Scientist: The target is a Nudix hydrolase domain-containing protein from the Parcubacteria group.

Target sequence: MKIRLLKKSDIYEKLLNIVDANDNIIGVNSREEIHQNGWRHREIHVYFITPNKKIIFQHRAKDKDTFPDLLDATVGGHVEIGQSYAETAIKETEEETGVKINESDLRLINKIKKYSADKVTGKLNNALNSRYLYIYRGNINDLKIEAGKALGFETYTLDELMHLSTENQARFIPYILKFATTELAEFIKNLKL

Starting minibinder: PTPKEKTLMRLTIQVLKEMKEKHGRPFILPIPEFEKLKEIIKNQDVTDEELKKLIAERVVPVN

Here is the predicted structure of the unmutated complex.
């Protein structure tokens, strides 16, 4: 039977694409080096919504080095070399929620350039981020919680998001809440469900 | 990816770290060089040490 020694190099550190402002691949390095140097790379977010237009957020574990204990997109991940944005969204959705989807299930909301500096860690997040929507018709309690990485999932209506107390607003990563109450809200209002 | 491609990825990270430590500055592997390495490992068996040397020849410093 295999033991822990086989897991350390195959899973923990992956090569990512470094891209220019026009999304042309220029080279590769590790995730760690990319964030240390602020090199532009590719990311995805997937937002699950229910048929009655509730948005599902992932509650980050308390020991995450960035944004601990905060509410985040339903699914997020880095695009690894050899993967497309859509392929990554599919893969990360299964890993982080247990839900298997096809590319045709994804609806592209937009692709944005983002940059942030984490004041605590000094890590730089310079990314092109493709943001997708997925209509989840299952029960939220059937979503699989990735142990050690997430505390669970929480749902909110658009009305609840628009009327959060200051204390409850602080439970969200700021740019996630801003997107949810602006661009995502607009996209959802225009959805034909 | 294939098992050979996973090995290439792992060794690339290792070489980039070693070059950074040796030279005191970050390095990248340009995407055309990564694709050439994929072709090399597809068409022949190389040891890990041979592959590390091939990678080291192809990484470049970042200005």
């Amino acid at each position: 039977m295999k033991i822990r020694l086989l897991k350390k190099s195959d899973i923990y550190e992956k090569l990512l694409n470094i891209v220019d402002a026009n999304d042309n691949i220029i080279g590769v390095n590790s995730r760690e080096e990319i964030h240390q140097n602020g090199w532009r790379h590719r990311e995805i977010h997937v937002y699950f919504i229910t048929p009655n237009k509730k948005i599902i957020f992932q509650h980050r574990a308390k020991d995450k080095d960035t944004f601990p204990d905060l509410l985040d997109a339903t699914v997020g991940g880095h695009v690894e070399i050899g993967q497309s944005y859509a392929e990554t969204a599919i893969k990360e959705t299964e890993e982080e929620t247990g839900v298997k989807i096809n590319e045709s299930d994804l609806r592209l909301i937009n692709k944005i350039k983002k940059y942030s500096a984490d004041k605590v860690t000094g890590k730089l997040n310079n990314a092109l981020n493709s943001r997708y929507l997925y209509i989840y018709r299952g029960n939220i309690n059937d979503l699989k919680i990735e142990a050690g990485k997430a505390l669970g999932f929480e749902t909110y209506t658009l009305d609840e998001l628009m009327h959060l107390s200051t204390e409850n607003q602080a439970r969200f990563i700021p740019y996630i809440l801003k997107f949810a109450t602006t661009e995502l809200a607009e996209f959802i209002k225009n959805l034909k469900l | 990816p294939t098992p050979k491609e996973k090995t290439l990825m792992r060794l690339t990270i290792q070489v980039l770290k070693e070059m950074k430590e040796k030279h005191g500055r970050p390095f990248i592997l340009p995407i055309p060089e990564f694709e050439k390495l994929k072709e090399i490992i597809k068409n022949q068996d190389v040891t890990d040490e041979e592959l590390k040397k091939l990678i080291a020849e192809r990484v470049v410093p970042v200005n």

Colleague: Every structure and outcome here is a model's prediction, plausible but unmeasured.

Scientist: The binder's Leu16 rests against target Asn29, and its Ile31 against target Ile25. Would Leu16Met with Ile31Arg strengthen the grip?

Colleague: No, predicted binding stays roughly where it was, so we keep the starting design. Both contacts persist. Arg31 also hydrogen-bonds to target Asn17, and binder Phe34 reaches target Leu15, with no evident net benefit.

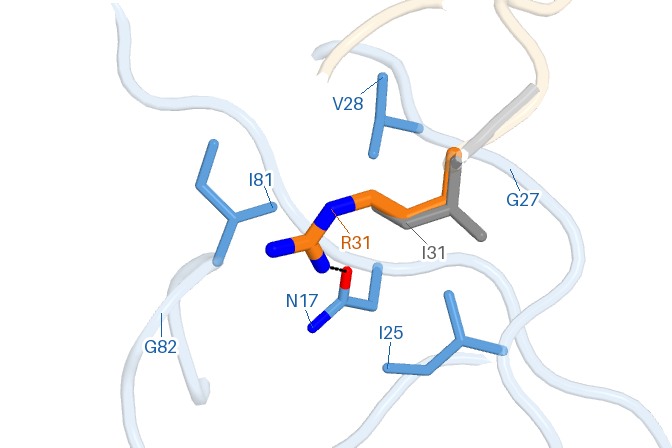
Ile31Arg near target Asn17 and Ile25, with the old side chain gray, the new one orange and target residues blue. Dashes in these pictures mark polar contacts in a single prediction; the text goes by what most predictions agree on, which may be fewer bonds.

Scientist: Binder Thr12 touches target Leu15. Is Thr12His an improvement or a regression?

Colleague: A large predicted regression. The model can no longer place the binder reliably. A bulky, polar ring probably fits poorly against that leucine.

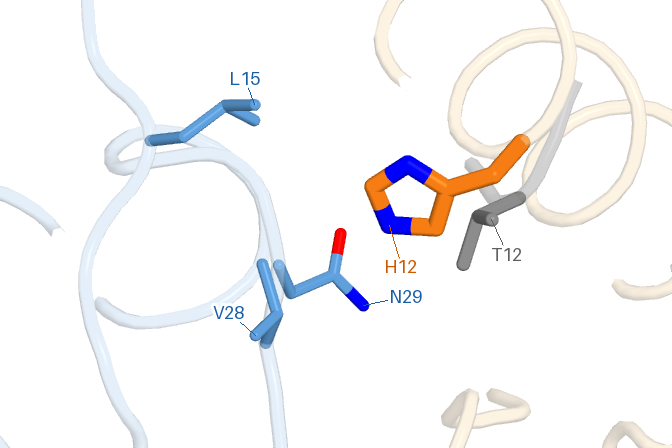
Thr12His near target Leu15, Val28 and Asn29.

Scientist: Binder Lys20 forms a salt bridge with target Glu33 and a hydrogen bond to Gln36. Binder Leu29 packs and pairs backbones with target Val28, while Phe34 contacts target Ile81. Do Lys20Arg, Leu29Ile and Phe34Tyr together improve or spoil binding?

Colleague: They tend to spoil it in the predictions. Ile29 keeps its contacts, Tyr34 adds target Leu15, and binder Ile31 reaches Val28. Arg20 retains the salt bridge but loses Gln36, which may contribute, though no mutation is isolated.

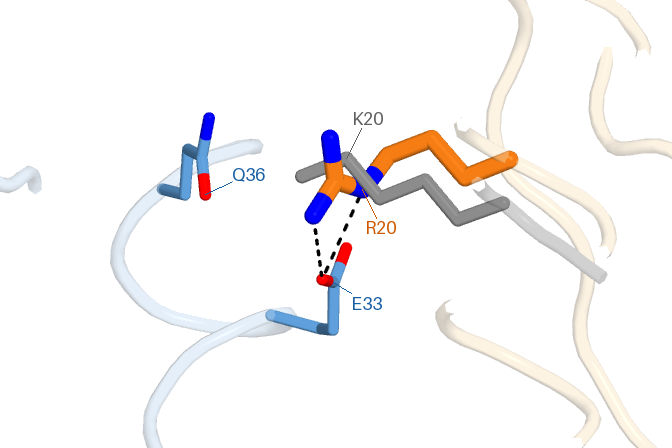
Lys20Arg near target Glu33 and Gln36.

Scientist: If the running best acquires Ile31Tyr, at the position touching target Ile25, which way does binding move?

Colleague: Upward, the model predicts, and this becomes the running best. Tyr31 still lies against Ile25, and its backbone now hydrogen-bonds to that of target Ile26. The broad ring may settle the binder against the target's strand.

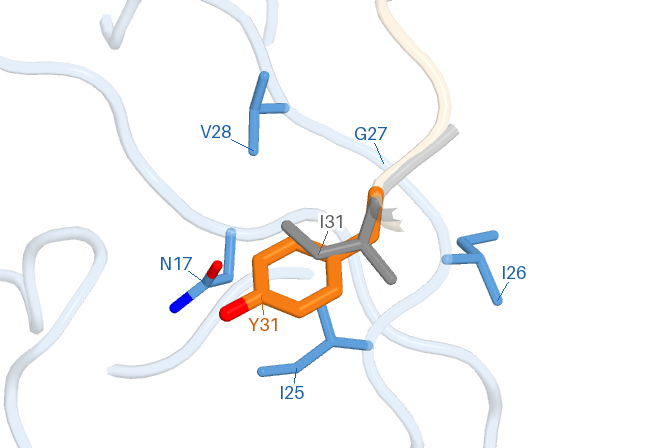
Ile31Tyr near target Ile25 and Ile26.

Scientist: Take Leu16Ala with Leu29Met, where the leucines meet target Asn29 and Val28 respectively. Stronger binder, weaker binder or no change?

Colleague: Weaker, as modelled. Met29 preserves its contacts, and binder Lys6 and Phe34 pick up target Tyr12 and Val28. But Ala16 only grazes Asn29, so it may be too short to fill that space.

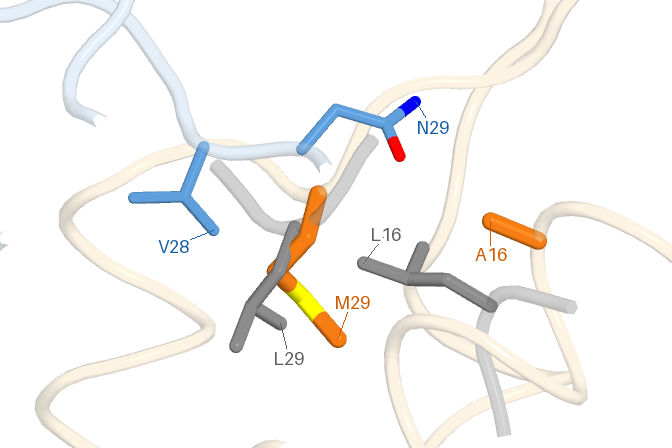
Leu29Met and Leu16Ala near target Val28 and Asn29.

Scientist: Binder Glu21 has no lasting contact with the target. Would Glu21Lys tighten the grip?

Colleague: No, computed binding is about level, and the mutation is dropped. Lys21 finds no steady partner either, which probably explains why reversing the charge matters so little.

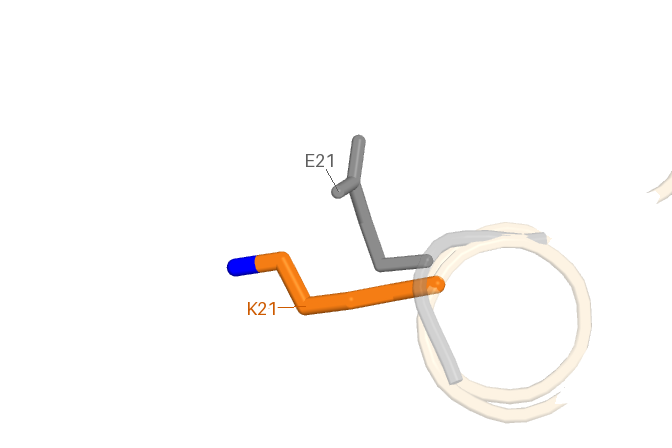
Glu21Lys, with no target residue close enough to draw.

Scientist: Binder Leu16 sits against target Asn29, and Tyr31 engages target Ile25 and Ile26. Is Leu16Val with Tyr31His an improvement or a regression?

Colleague: A steep regression in the model. The contacts don't explain it, since all survive and His31 even packs against Ile26. Both side chains shrink, and valine suits a helix less well than leucine, so either could be responsible.

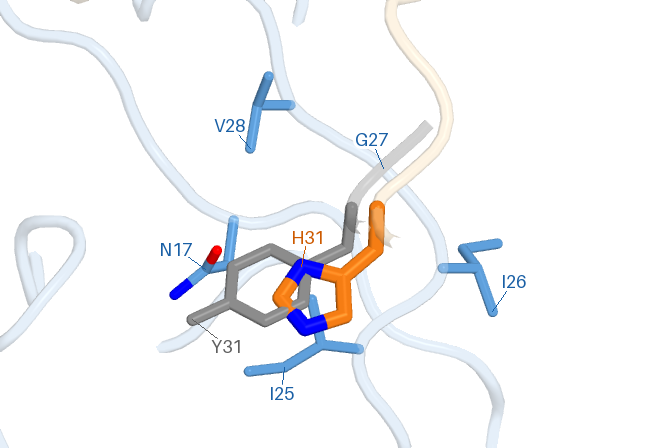
Tyr31His near target Ile25 and Ile26.

Scientist: Binder Phe34 currently touches target Leu15 and Ile81, while Lys42 has no steady partner. Do Phe34Leu and Lys42Arg help or hurt?

Colleague: They are predicted to help, and both join the running best. Leu34 shifts its contact to target Val28, and Arg42 stays unpartnered. A smaller hydrophobic residue may sit more comfortably here, though I can't separate the two mutations.

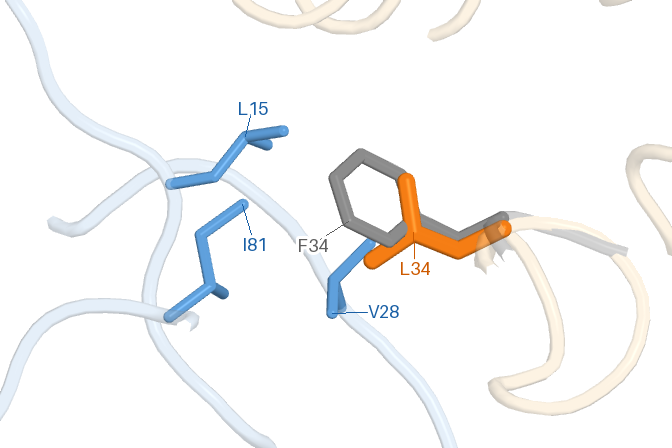
Phe34Leu near target Leu15, Val28 and Ile81.

Scientist: Binder Lys17 makes a salt bridge with target Glu13, and Leu29 pairs with target Val28. Which way would Lys17Arg with Leu29Ile move binding?

Colleague: Sharply downward, by prediction. Both positions keep their contacts, but binder Tyr31 loses its backbone bond to target Ile26. Isoleucine branches close to the backbone and might disturb the neighboring pairing. It also appears in an earlier weaker mutant, though never alone.

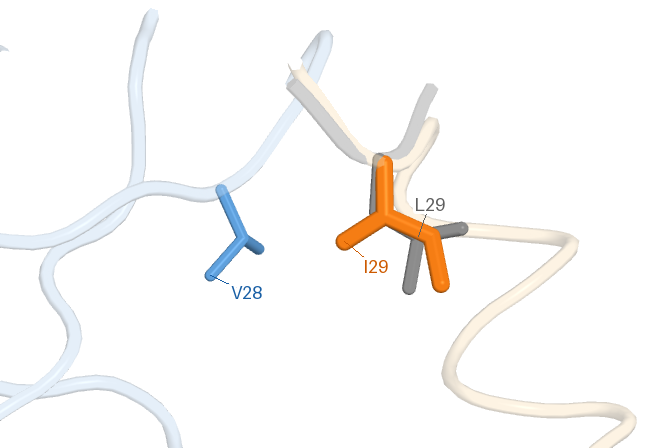
Leu29Ile beside target Val28.

Scientist: In the binder's loop, Phe27's backbone hydrogen-bonds to target Asn29, Ile28 contacts target Ile18 and Trp39, and Leu29 pairs with Val28. Is the mutant with Phe27His, Ile28Leu and Leu29Gln stronger, weaker or unchanged?

Colleague: Much weaker, in the predictions. The backbone bonds hold and Gln29 still touches Val28, but Leu28 loses Trp39 and binder Ile13 loses target Ser30. Poorer hydrophobic packing is a plausible cause, as glutamine is also a polar partner for valine.

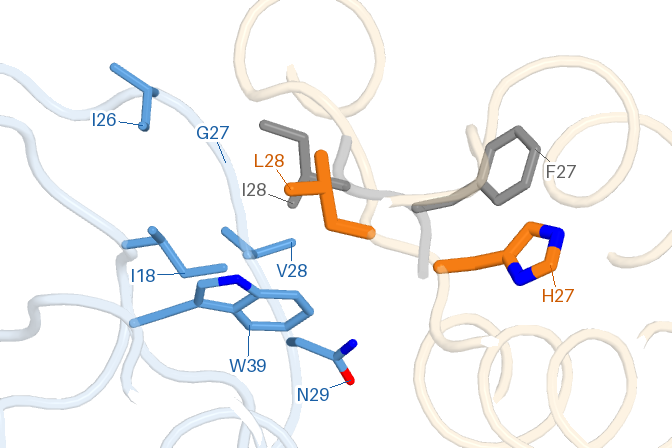
Ile28Leu and Phe27His near target Ile18, Asn29 and Trp39.

Scientist: Binder Met9 touches target Leu15 and Ile81, Thr12 touches Leu15 too, and Phe27 bonds to target Asn29. Would Met9Phe, Thr12Ile and Phe27Asn strengthen the grip?

Colleague: Yes, predicted binding strengthens, and all three carry forward. Each keeps its partners, and binder Tyr31 adds packing against target Ile26. Phe9 and Ile12 may cover the hydrophobic patch better, while a backbone bond at 27 needs no ring. The credit belongs to the set.

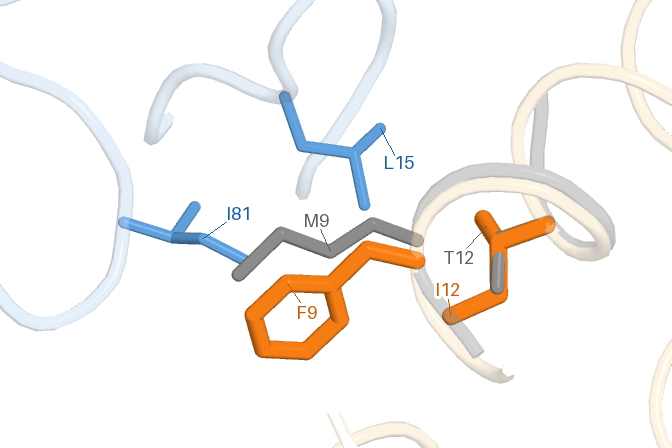
Met9Phe and Thr12Ile near target Leu15 and Ile81.

Scientist: Binder Tyr31 now lies against target Ile25 and Ile26, with a backbone bond to the latter. Is Tyr31Arg an improvement or a regression?

Colleague: A predicted regression. Arg31 keeps Ile25 and the backbone bond but no longer packs against Ile26. That suggests tyrosine offers more than the bond, perhaps a better surface for those isoleucines.

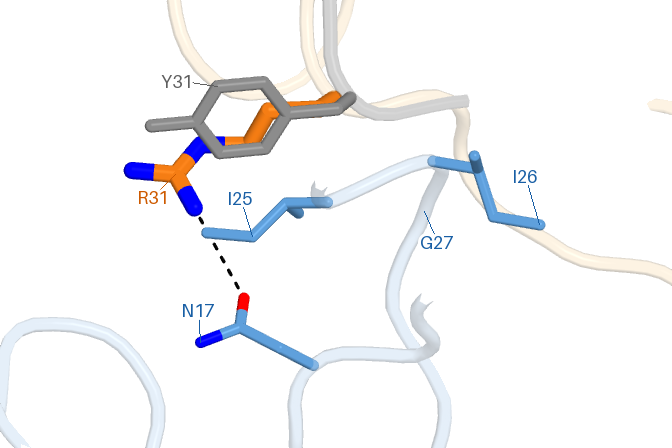
Tyr31Arg near target Ile25 and Ile26.

Scientist: Binder Ile12 contacts target Leu15, Asn27 bonds to target Asn29, and Leu34 now only brushes target Val28 and Ile81. Do Ile12His, Asn27Ser and Leu34Glu improve or spoil binding?

Colleague: They spoil predicted binding badly, leaving no dependable docked arrangement. Histidine at 12 does that alone in an earlier mutant, making it the main suspect. Glu34 may add to the damage by bringing charge near hydrophobic residues.

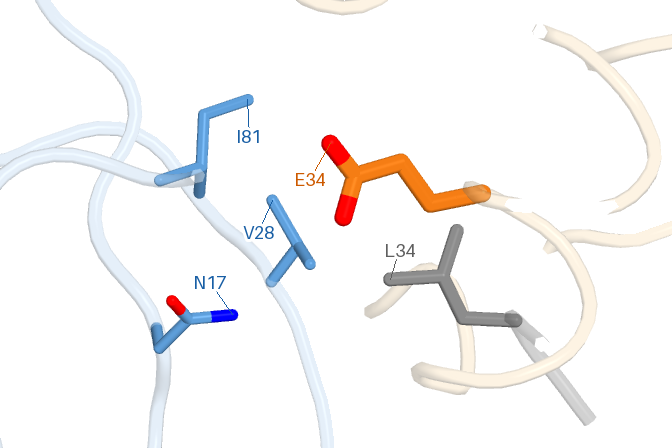
Leu34Glu near target Val28 and Ile81.

Scientist: Binder Lys20 engages target Glu33 and Gln36, and Asn27's backbone holds target Asn29. Where would Lys20Glu with Asn27Asp send binding?

Colleague: Far downward, the model suggests. Asp27 keeps the backbone bond, but Glu20 loses both of lysine's interactions and puts a negative charge beside Glu33. Repulsion is the likely problem, though Asp27 may contribute.

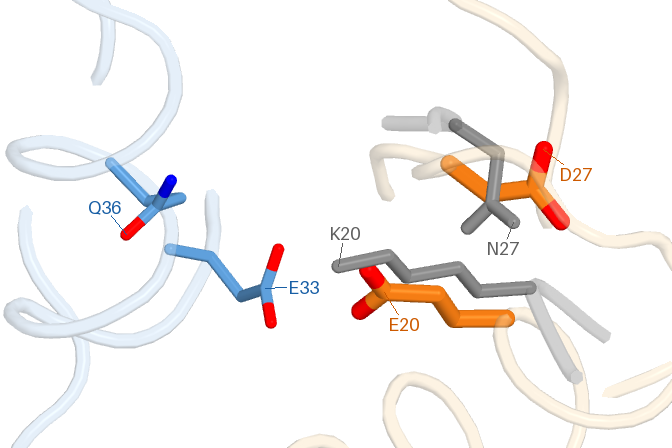
Lys20Glu and Asn27Asp, with target Glu33 and Gln36.

Scientist: Binder Ile13 nestles against target Glu13, Lys14 and Leu15, and Tyr31 against target Ile25 and Ile26. Does Ile13Arg with Tyr31Ser give a stronger binder, a weaker one or no change?

Colleague: A far weaker one, as computed. Arg13 gains a salt bridge with Glu13 but loses Lys14, while Ser31 keeps tyrosine's partners with a much smaller side chain. The new charge pair probably cannot repay the lost hydrophobic surface.

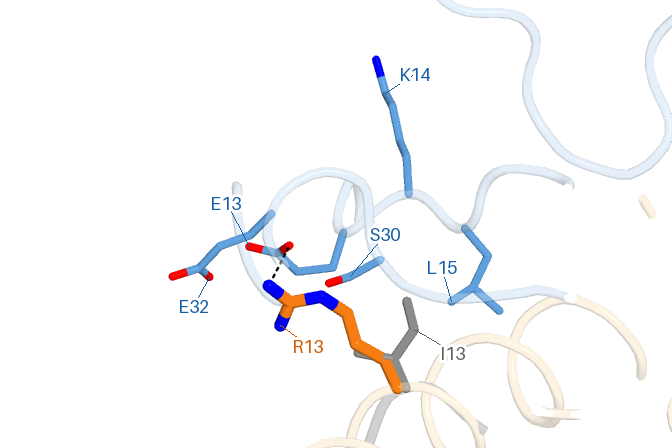
Ile13Arg near target Glu13, Lys14 and Leu15.

Scientist: Which design comes out best overall?

Colleague: The one carrying Met9Phe, Thr12Ile, Phe27Asn, Ile31Tyr, Phe34Leu and Lys42Arg. It is predicted to bind far better than the start, with a confidently modelled interface.

Final sequence: PTPKEKTLFRLIIQVLKEMKEKHGRPNILPYPELEKLKEIIRNQDVTDEELKKLIAERVVPVN

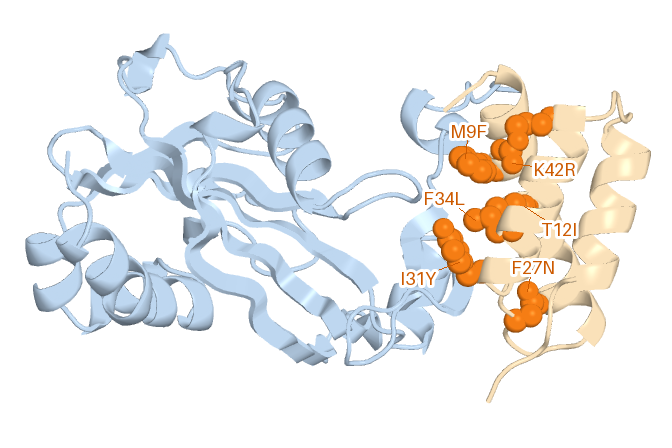
The whole final complex, with the target pale blue, the binder pale orange and side chains that differ from the start as orange spheres.

Scientist: What does this target want from a binder?

Colleague: The predictions favor hydrophobic Phe9, Ile12 and Ile13 on the binder's first helix, covering target Leu15, with Phe9 also reaching Ile81. They favor leucine-sized bulk at 16 against target Asn29, and lysines at 17 and 20 opposite target Glu13 and Glu33.

Further along, binder residues 27, 29 and 31 make backbone bonds with the target's strand, with leucine favored at 29 and tyrosine at 31. Binder Ile28 contacts target Ile18 and Trp39, and Pro26 and Val62 also touch that tryptophan. Leucine suits position 34.

The clearest thing to avoid is histidine at 12, and arginine at 31 falls short of tyrosine. Combined mutants also argue, less directly, against negative charge at 20, smaller residues at 16 or 31, and polar side chains in place of hydrophobic Ile13, Leu29 or Leu34.